# Nanobody replacements against a KTSC domain-containing protein

The target is a KTSC domain-containing protein from Katanobacteria.

Target sequence: MIEMKGPPLSVTTVERLARYVWSVDKRALVTLQDDGRVTISEIQKPKEVYDALQSLVRSKYRLGGRKWSKFDVQVVGQTK

Starting nanobody, numbered sequentially rather than by an antibody scheme: EVQLVESGGGLVQAGGSLRLSCVASGISIYGHSNAWYRQPPGNERDWVATIIFFAISYADSVKGRFTVSRDNAKNTLYLQMNSLEPEDTATYYCWDPDKKIWGQGTLVTVSS

The two are predicted to dock like this:
């Protein structure tokens, strides 16, 4: 499972993030948690998803209008 | 207690349509990913679609024929199936990844 930590994202921003993740792993599940974290689970291609998210956060692109760091994307626990 | 209950399955002729429902209780499905899966007779469970809010990802085999939607007031996930083919015959399940819960399934049979 992968977590993206930060201030709560808007519905539209979460949808954009989901479409980006699905471009590399179309069956991954993206969830907005009650505490504002976004989690990605049921990942079939964990390296590709992680690398894509790291590329996003290292770019000058501002997902949700803010700058992200490589530490805002964390692998959490073992799957299963 | 958390439960998912599918309904709306049945016998339909090829080219027909059905709408499946998945009613969730004990959890709110808003903001969570949910998924539809199906298990053809004698085969493994196959992924059909995933939804978060209004963003949806479909399996290639159903894209353009199936539509997922959600009614937050009823805590219900829907699967609208159009242009049904005999290959769509399966037991259909909804899945919640946070609780790791399957519904009991609803059988769809598509005849020629």
């Amino acid at each position: 499972m992968i977590e993206m930590k930060g201030p709560p994202l808007s519905v539209t921003t979460v949808e954009r993030l989901a479409r980006y993740v699905w471009s590399v792993d179309k069956r991954a599940l993206v969830t907005l948690q009650d505490d504002g974290r976004v989690t990605i689970s049921e990942i079939q291609k964990p390296k590709e998803v992680y690398d894509a998210l790291q590329s996003l956060v290292r770019s000058k692109y501002r997902l949700g209008g803010r700058k992200w760091s490589k530490f805002d994307v964390q692998v959490v626990g073992q799957t299963k | 207690e958390v439960q998912l209950v599918e309904s709306g399955g049945g016998l339909v002729q090829a080219g027909g349509s059905l709408r499946l429902s998945c009613v969730a209780s004990g959890i709110s499905i808003y903001g969570h990913s949910n998924a539809w899966y199906r298990q053809p007779p004698g085969n493994e469970r196959d992924w059909v679609a995933t939804i978060i809010f209004f963003a949806i990802s479909y399996a290639d085999s159903v894209k353009g024929r199936f539509t997922v939607s959600r009614d937050n007031a009823k805590n219900t996930l829907y699967l609208q199936m159009n242009s049904l083919e005999p290959e769509d015959t399966a037991t259909y399940y909804c899945w919640d990844p946070d609780k790791k819960i399957w519904g009991q399934g609803t059988l769809v049979t598509v005849s020629s």

All structures and binding outcomes here are computed predictions, not measurements.

## Trial 1

How does Phe54→Asp + Ala55→Tyr stack up against the starting design on binding?

It is predicted to fall behind. These CDR2 replacements trade an aromatic ring for a negative charge and put a large ring where a methyl group was. Neither design can be placed reliably on the target, so contacts offer no explanation. The starting design remains the parent, the best design so far, on which the next trial builds.

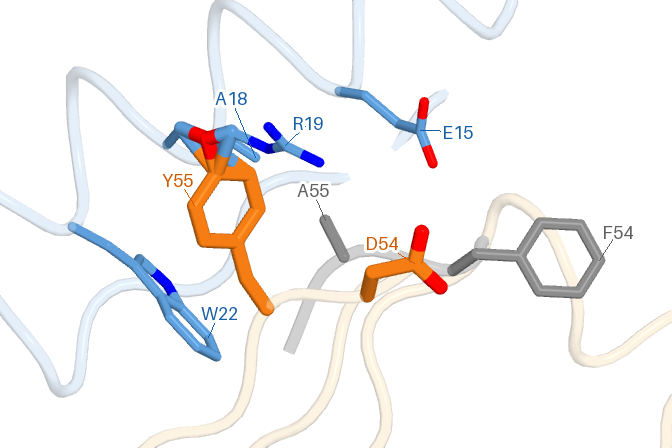
Phe54→Asp + Ala55→Tyr near target Glu15, Ala18, Arg19 and Trp22, with old side chains gray, new ones orange and target residues blue. Throughout, dashed lines are the polar contacts of just the one model drawn; the text follows the consensus of the predictions, so the two can differ.

## Trial 2

In which direction, if any, does Ser57→Asn + Asp98→Asn move binding?

Upward: predicted binding improves, and the nanobody now has a well-defined position on the target. In CDR2, Asn57 rests against target Trp22 and hydrogen-bonds to the backbone of target Lys26. In CDR3, Asn98 hydrogen-bonds to target Gln33. A neutral amide can both donate and accept hydrogen bonds, which may suit these sites, though the credit cannot be divided. Both replacements enter the parent.

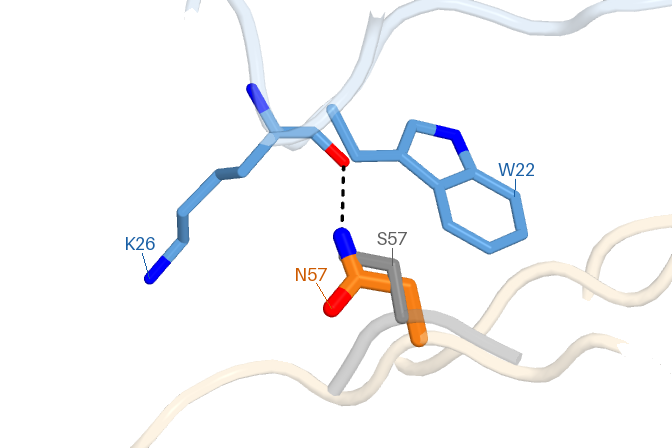
Ser57→Asn beside target Trp22 and Lys26.

## Trial 3

Does Ile56→Leu + Pro97→Asp reduce binding to the target?

No, it is predicted to increase it. In CDR2, Leu56 only grazes target Trp22, as isoleucine does. In CDR3, Asp97 keeps proline's contact with target Leu29 and adds hydrogen bonds to Thr31 and Ser41 on the target's strands. A carboxylate can accept bonds from these hydroxyls where a proline ring cannot, making Asp97 the likelier contributor, although it is not tested alone. Both replacements are carried forward.

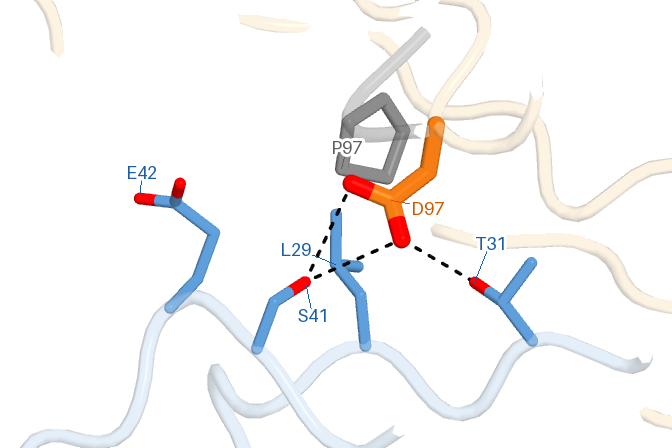
Pro97→Asp among target Leu29, Thr31, Ser41 and Glu42.

## Trial 4

Does the Ser33→Thr + Ile52→Leu variant gain or lose affinity?

It gains predicted affinity. In CDR1, Ser33 already hydrogen-bonds to the backbone of target Val30 and lies against target Thr31. Thr33 keeps these contacts, adding packing against Val30 and a hydrogen bond to Thr31. In CDR2, Leu52 retains isoleucine's contact with target Val14 but exchanges target Trp22 for Val30. Threonine's extra methyl and leucine's different branching may together fit this nonpolar patch more closely. The variant becomes the parent.

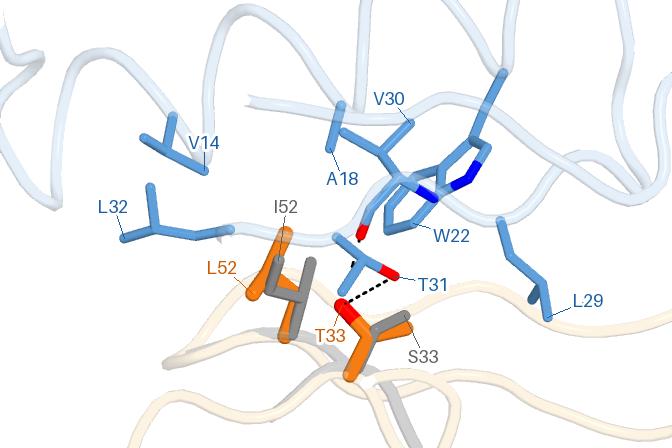
Ser33→Thr + Ile52→Leu with nearby target residues, including Val14, Trp22, Val30 and Thr31.

## Trial 5

How does Thr33→Met + Asn57→Ile compare with the parent on binding?

It is predicted to fall far behind, and the parent stays. In the parent, Thr33 and Asn57 hydrogen-bond to the target backbone at Val30 and Lys26, respectively. The variant has no reliable placement, so its contacts are unknown. Methionine may be too long to fit against the target strand, and isoleucine lacks asparagine's polar amide; either could contribute.

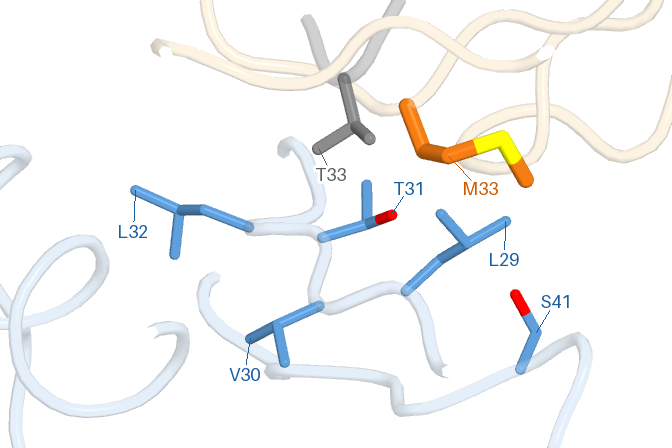
Thr33→Met beside target Leu29, Val30, Thr31, Leu32 and Ser41.

## Trial 6

Which way, if either, does binding shift with Phe53→Leu + Leu56→Thr?

Neither way: predicted binding is about the same. In CDR2, Leu53 keeps phenylalanine's packing against target Val11 and Glu15 and trades target Leu32 for Thr12. Binder position 56 still just brushes target Trp22.

Nearby, binder Leu52 shifts from target Val30 to Glu15, and binder Ala55 gains a backbone hydrogen bond to Glu15 and contact with target Arg19. Binder Asp97 loses its bond to target Ser41. These gains and losses may cancel, and the parent is kept.

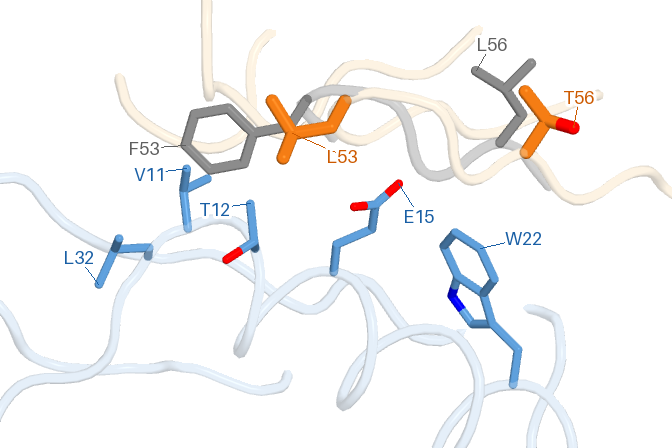
Phe53→Leu + Leu56→Thr with target Val11, Thr12, Glu15, Trp22 and Leu32.

## Trial 7

Does Phe54→Gly + Lys99→Asn weaken binding?

No, predicted binding holds. Binder position 54 hydrogen-bonds to target Glu15 through its backbone, which glycine preserves while also bonding to target Arg19. The ring therefore seems dispensable. Position 99 in CDR3 makes no lasting contact as either residue, and binder Phe53 picks up target Val14. With no clear gain, the parent stays.

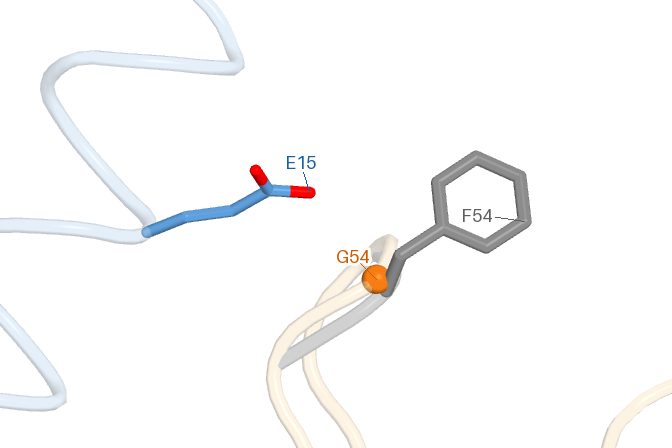
Phe54→Gly beside target Glu15.

## Trial 8

Is affinity gained or lost with Leu56→Ile + Asn98→Glu?

A large loss is predicted, and the nanobody can no longer be placed with confidence. In the current parent, Asn98 lies against target Thr31 and hydrogen-bonds to the backbone of target Leu32. Glutamate is longer and charged, and its side chain cannot donate a hydrogen bond. It is the likelier cause, since binder position 56 only skims target Trp22 and is isoleucine in the well-placed design of trial 2. Neither replacement is kept.

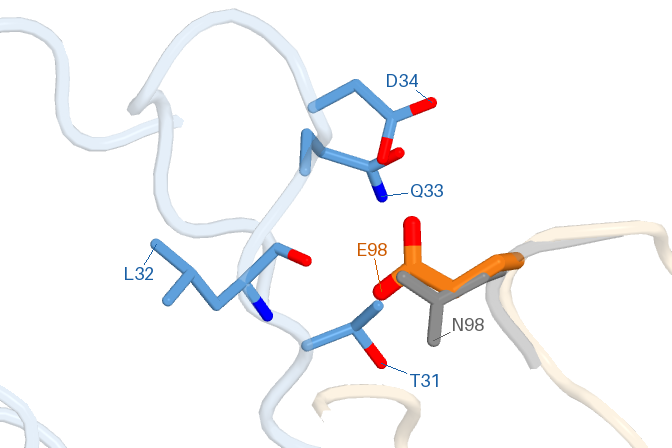
Asn98→Glu, overlaid on the parent's pose, near target Thr31, Leu32, Gln33 and Asp34.

## Trial 9

Where does Leu56→Ile + Asn57→Thr stand against the parent?

Roughly level in predicted binding, so the parent stays. Binder Ile56 grazes target Trp22 as before, which strengthens the suspicion of Glu98 in trial 8. Binder Thr57 still leans on Trp22 but lacks the bond to the target's Lys26 backbone.

Binder Thr33 and Asp97 lose their hydrogen bonds to target Thr31 and Ser41, respectively, while binder Phe53 and Ala55 gain contact with target Val14 and Arg19. The added packing may offset the missing bonds.

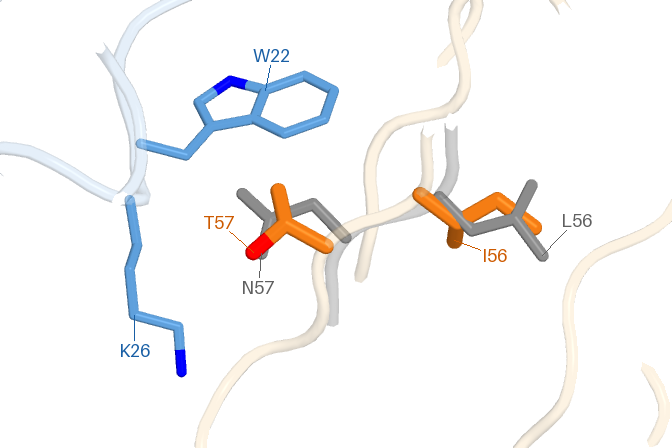
Leu56→Ile + Asn57→Thr beside target Trp22 and Lys26.

## Trial 10

Does Gly31→Leu + Phe54→Tyr move binding up or down?

Neither: the prediction shows no clear change. In CDR1, Gly31 lightly touches target Leu32, and leucine adds only a glancing contact with target Val11. Binder Tyr54 keeps the backbone bond to target Glu15, and binder Phe53 gains contact with target Val14. Both new side chains seem too peripheral to matter much, and neither is adopted.

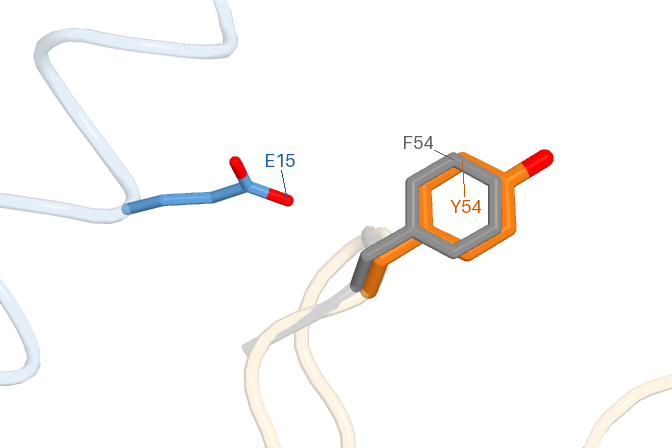
Phe54→Tyr beside target Glu15.

## Trial 11

Does Phe53→Arg + Lys100→Leu reduce binding?

Yes, predicted binding drops, and the parent stays. Binder Arg53 still lies against target Val11 and Glu15, adding a salt bridge to Glu15 and a hydrogen bond to target Thr12, but it leaves target Leu32. In CDR3, Leu100 loses lysine's faint contact with target Ser41.

Binder Leu52 and Ala55 change partners as in trial 6, where losing target Leu32 is also tolerated, so those changes alone do not explain the drop. Stripping water from a charged group beside nonpolar Val11 may cost more than the salt bridge returns, though Leu100 could also contribute.

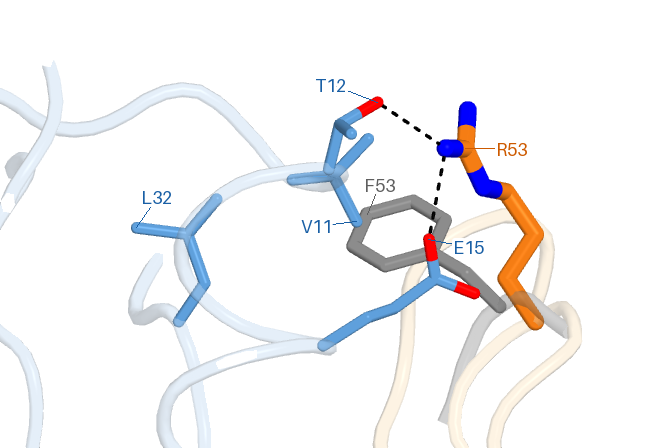
Phe53→Arg among target Val11, Thr12, Glu15 and Leu32.

## Trial 12

Does the Thr33→Gln + Thr50→Ile variant gain or lose affinity?

It loses a great deal of predicted affinity and has no dependable placement. In the parent, Thr33 fits against target Val30 and Thr31, while Thr50 in CDR2 sits against target Trp22 and Leu29. Both replacements add bulk at closely packed sites, so crowding at either is plausible. The parent is retained.

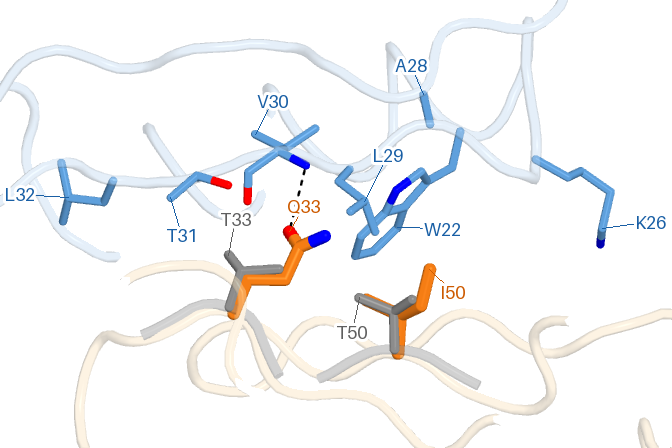
Thr33→Gln + Thr50→Ile with nearby target residues, including Trp22, Leu29, Val30 and Thr31.

## Trial 13

How does Asn57→Asp + Asp97→Tyr measure up to the parent?

Its predicted binding is far behind. Binder Asp57 touches target Trp22 and Lys26 but loses the bond to the Lys26 backbone. Binder Tyr97 keeps contact with target Leu29 but forfeits the bonds to target Thr31 and Ser41. Binder Thr33 also loses its packing against target Val30 and Thr31 and its bond to Thr31, suggesting that the large ring pushes this region apart.

New contacts from binder Phe53 to target Val14, and from the Phe54 backbone to target Arg19, do not compensate. Trial 9 tolerates losing position 57's bond to Lys26, so Tyr97 is the stronger suspect, though Asp57's charge may matter. The parent stays.

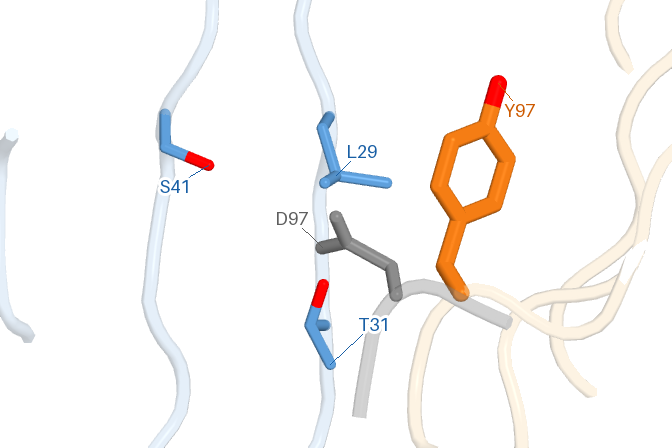
Asp97→Tyr beside target Leu29, Thr31 and Ser41.

## Trial 14

In which direction, if any, does Phe53→Leu + Phe54→Gly change binding?

No directional change is predicted. Binder Leu53 still covers target Val11 and Glu15, with target Val14 taking the place of Leu32, and binder Gly54 keeps the backbone bond to Glu15. An aliphatic side chain apparently serves this helix about as well as an aromatic one. The parent is unchanged.

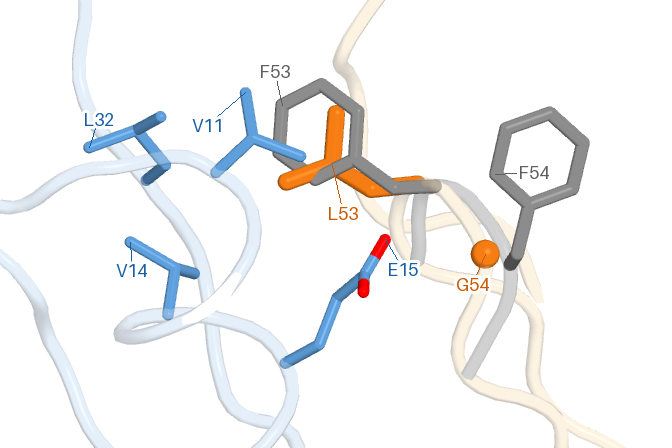
Phe53→Leu + Phe54→Gly with target Val11, Val14, Glu15 and Leu32.

## Trial 15

Does Thr33→Ser + Tyr58→Trp lessen binding?

Yes, it is predicted to reduce it. Binder Ser33 keeps the bond to the target's Val30 backbone and contact with Thr31, but loses the Val30 packing and the Thr31 hydrogen bond. In CDR2, Trp58 makes the same backbone bond to target Lys26 as tyrosine. The missing methyl is a plausible cause, consistent with trial 4, but neither trial isolates it. The parent stays.

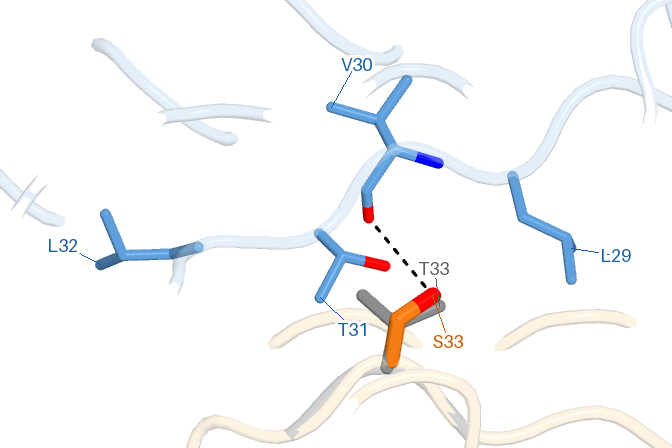
Thr33→Ser beside target Leu29, Val30, Thr31 and Leu32.

## Trial 16

Does affinity rise or fall with Thr33→Lys + Phe54→Ile?

Predicted affinity falls sharply, and the variant has no trustworthy placement. Long, charged lysine probably cannot fit where binder Thr33 meets target Val30 and Thr31, echoing the methionine and glutamine variants. Binder position 54 keeps its backbone bond to target Glu15 as phenylalanine, glycine or tyrosine, so it is less suspect, although branched isoleucine could strain the loop. Neither replacement is kept.

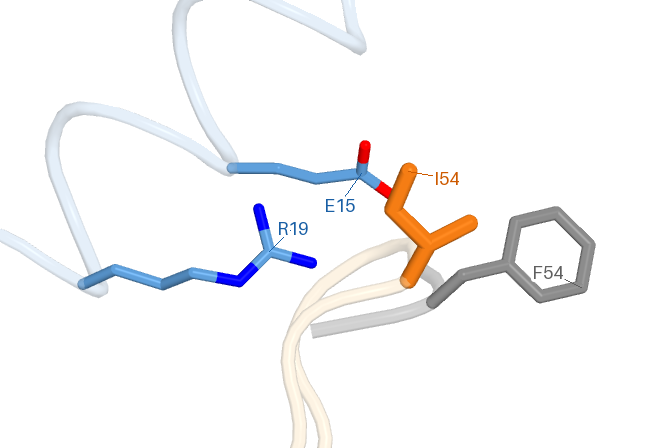
Phe54→Ile, overlaid on the parent's pose, near target Glu15 and Arg19.

## Trial 17

How does Tyr30→Lys + Phe54→Gly stack up against the parent?

Roughly level in predicted binding. Position 30 in CDR1 has no persistent target contact before or after, and binder Gly54 again preserves the backbone bond to target Glu15. Neither original ring appears to contribute much, and the parent stays.

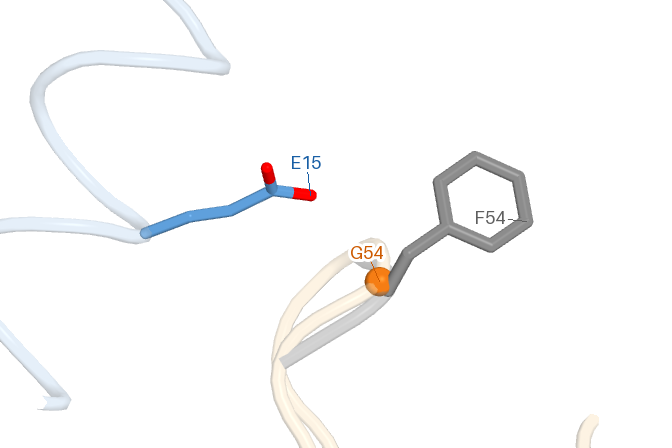
Phe54→Gly next to target Glu15.

## Which design is best overall?

The design from trial 4 is best, carrying Ser33→Thr + Ile52→Leu + Ile56→Leu + Ser57→Asn + Pro97→Asp + Asp98→Asn. It is predicted to bind far better than the starting design, with a confidently modelled interface.

Final sequence: EVQLVESGGGLVQAGGSLRLSCVASGISIYGHTNAWYRQPPGNERDWVATILFFALNYADSVKGRFTVSRDNAKNTLYLQMNSLEPEDTATYYCWDDNKKIWGQGTLVTVSS

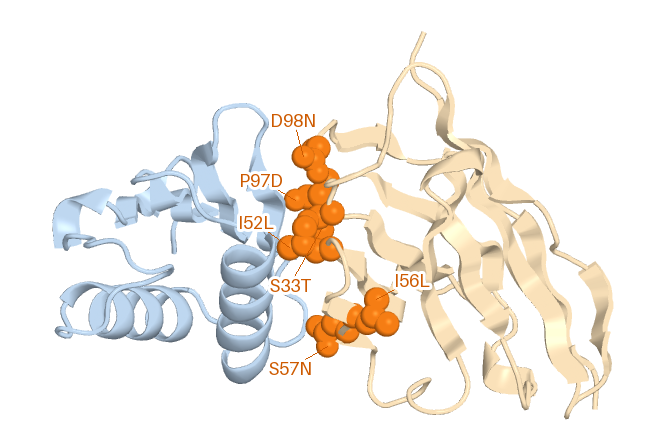
The whole final complex, with the target pale blue, the binder pale orange and side chains that differ from the start as orange spheres.

## What does this target want from a binder?

Along the target strand from Leu29 to Leu32, and at neighboring Ser41, the predictions favor compact side chains that form hydrogen bonds: binder Thr33, Asp97 and Asn98. Against the target helix bearing Val11, Val14 and Glu15, they favor nonpolar packing from binder Leu52 and either phenylalanine or leucine at 53.

Target Trp22 is covered by binder Thr50, Ala55 and Asn57, with threonine also tolerated at 57. At the target's basic loop, the binder's framework residues Asp60 and Asp46 form salt bridges with Lys26 and Arg27, respectively, and its Trp47 lies against both, though no trial tests these. Binder positions 54 and 58 bond through their backbones, while 30, 31, 56 and 99 appear more forgiving.

The predictions argue against long or bulky side chains at binder position 33, tyrosine at 97, glutamate at 98 and arginine at 53. Because every trial pairs its replacements, each of these preferences remains an inference.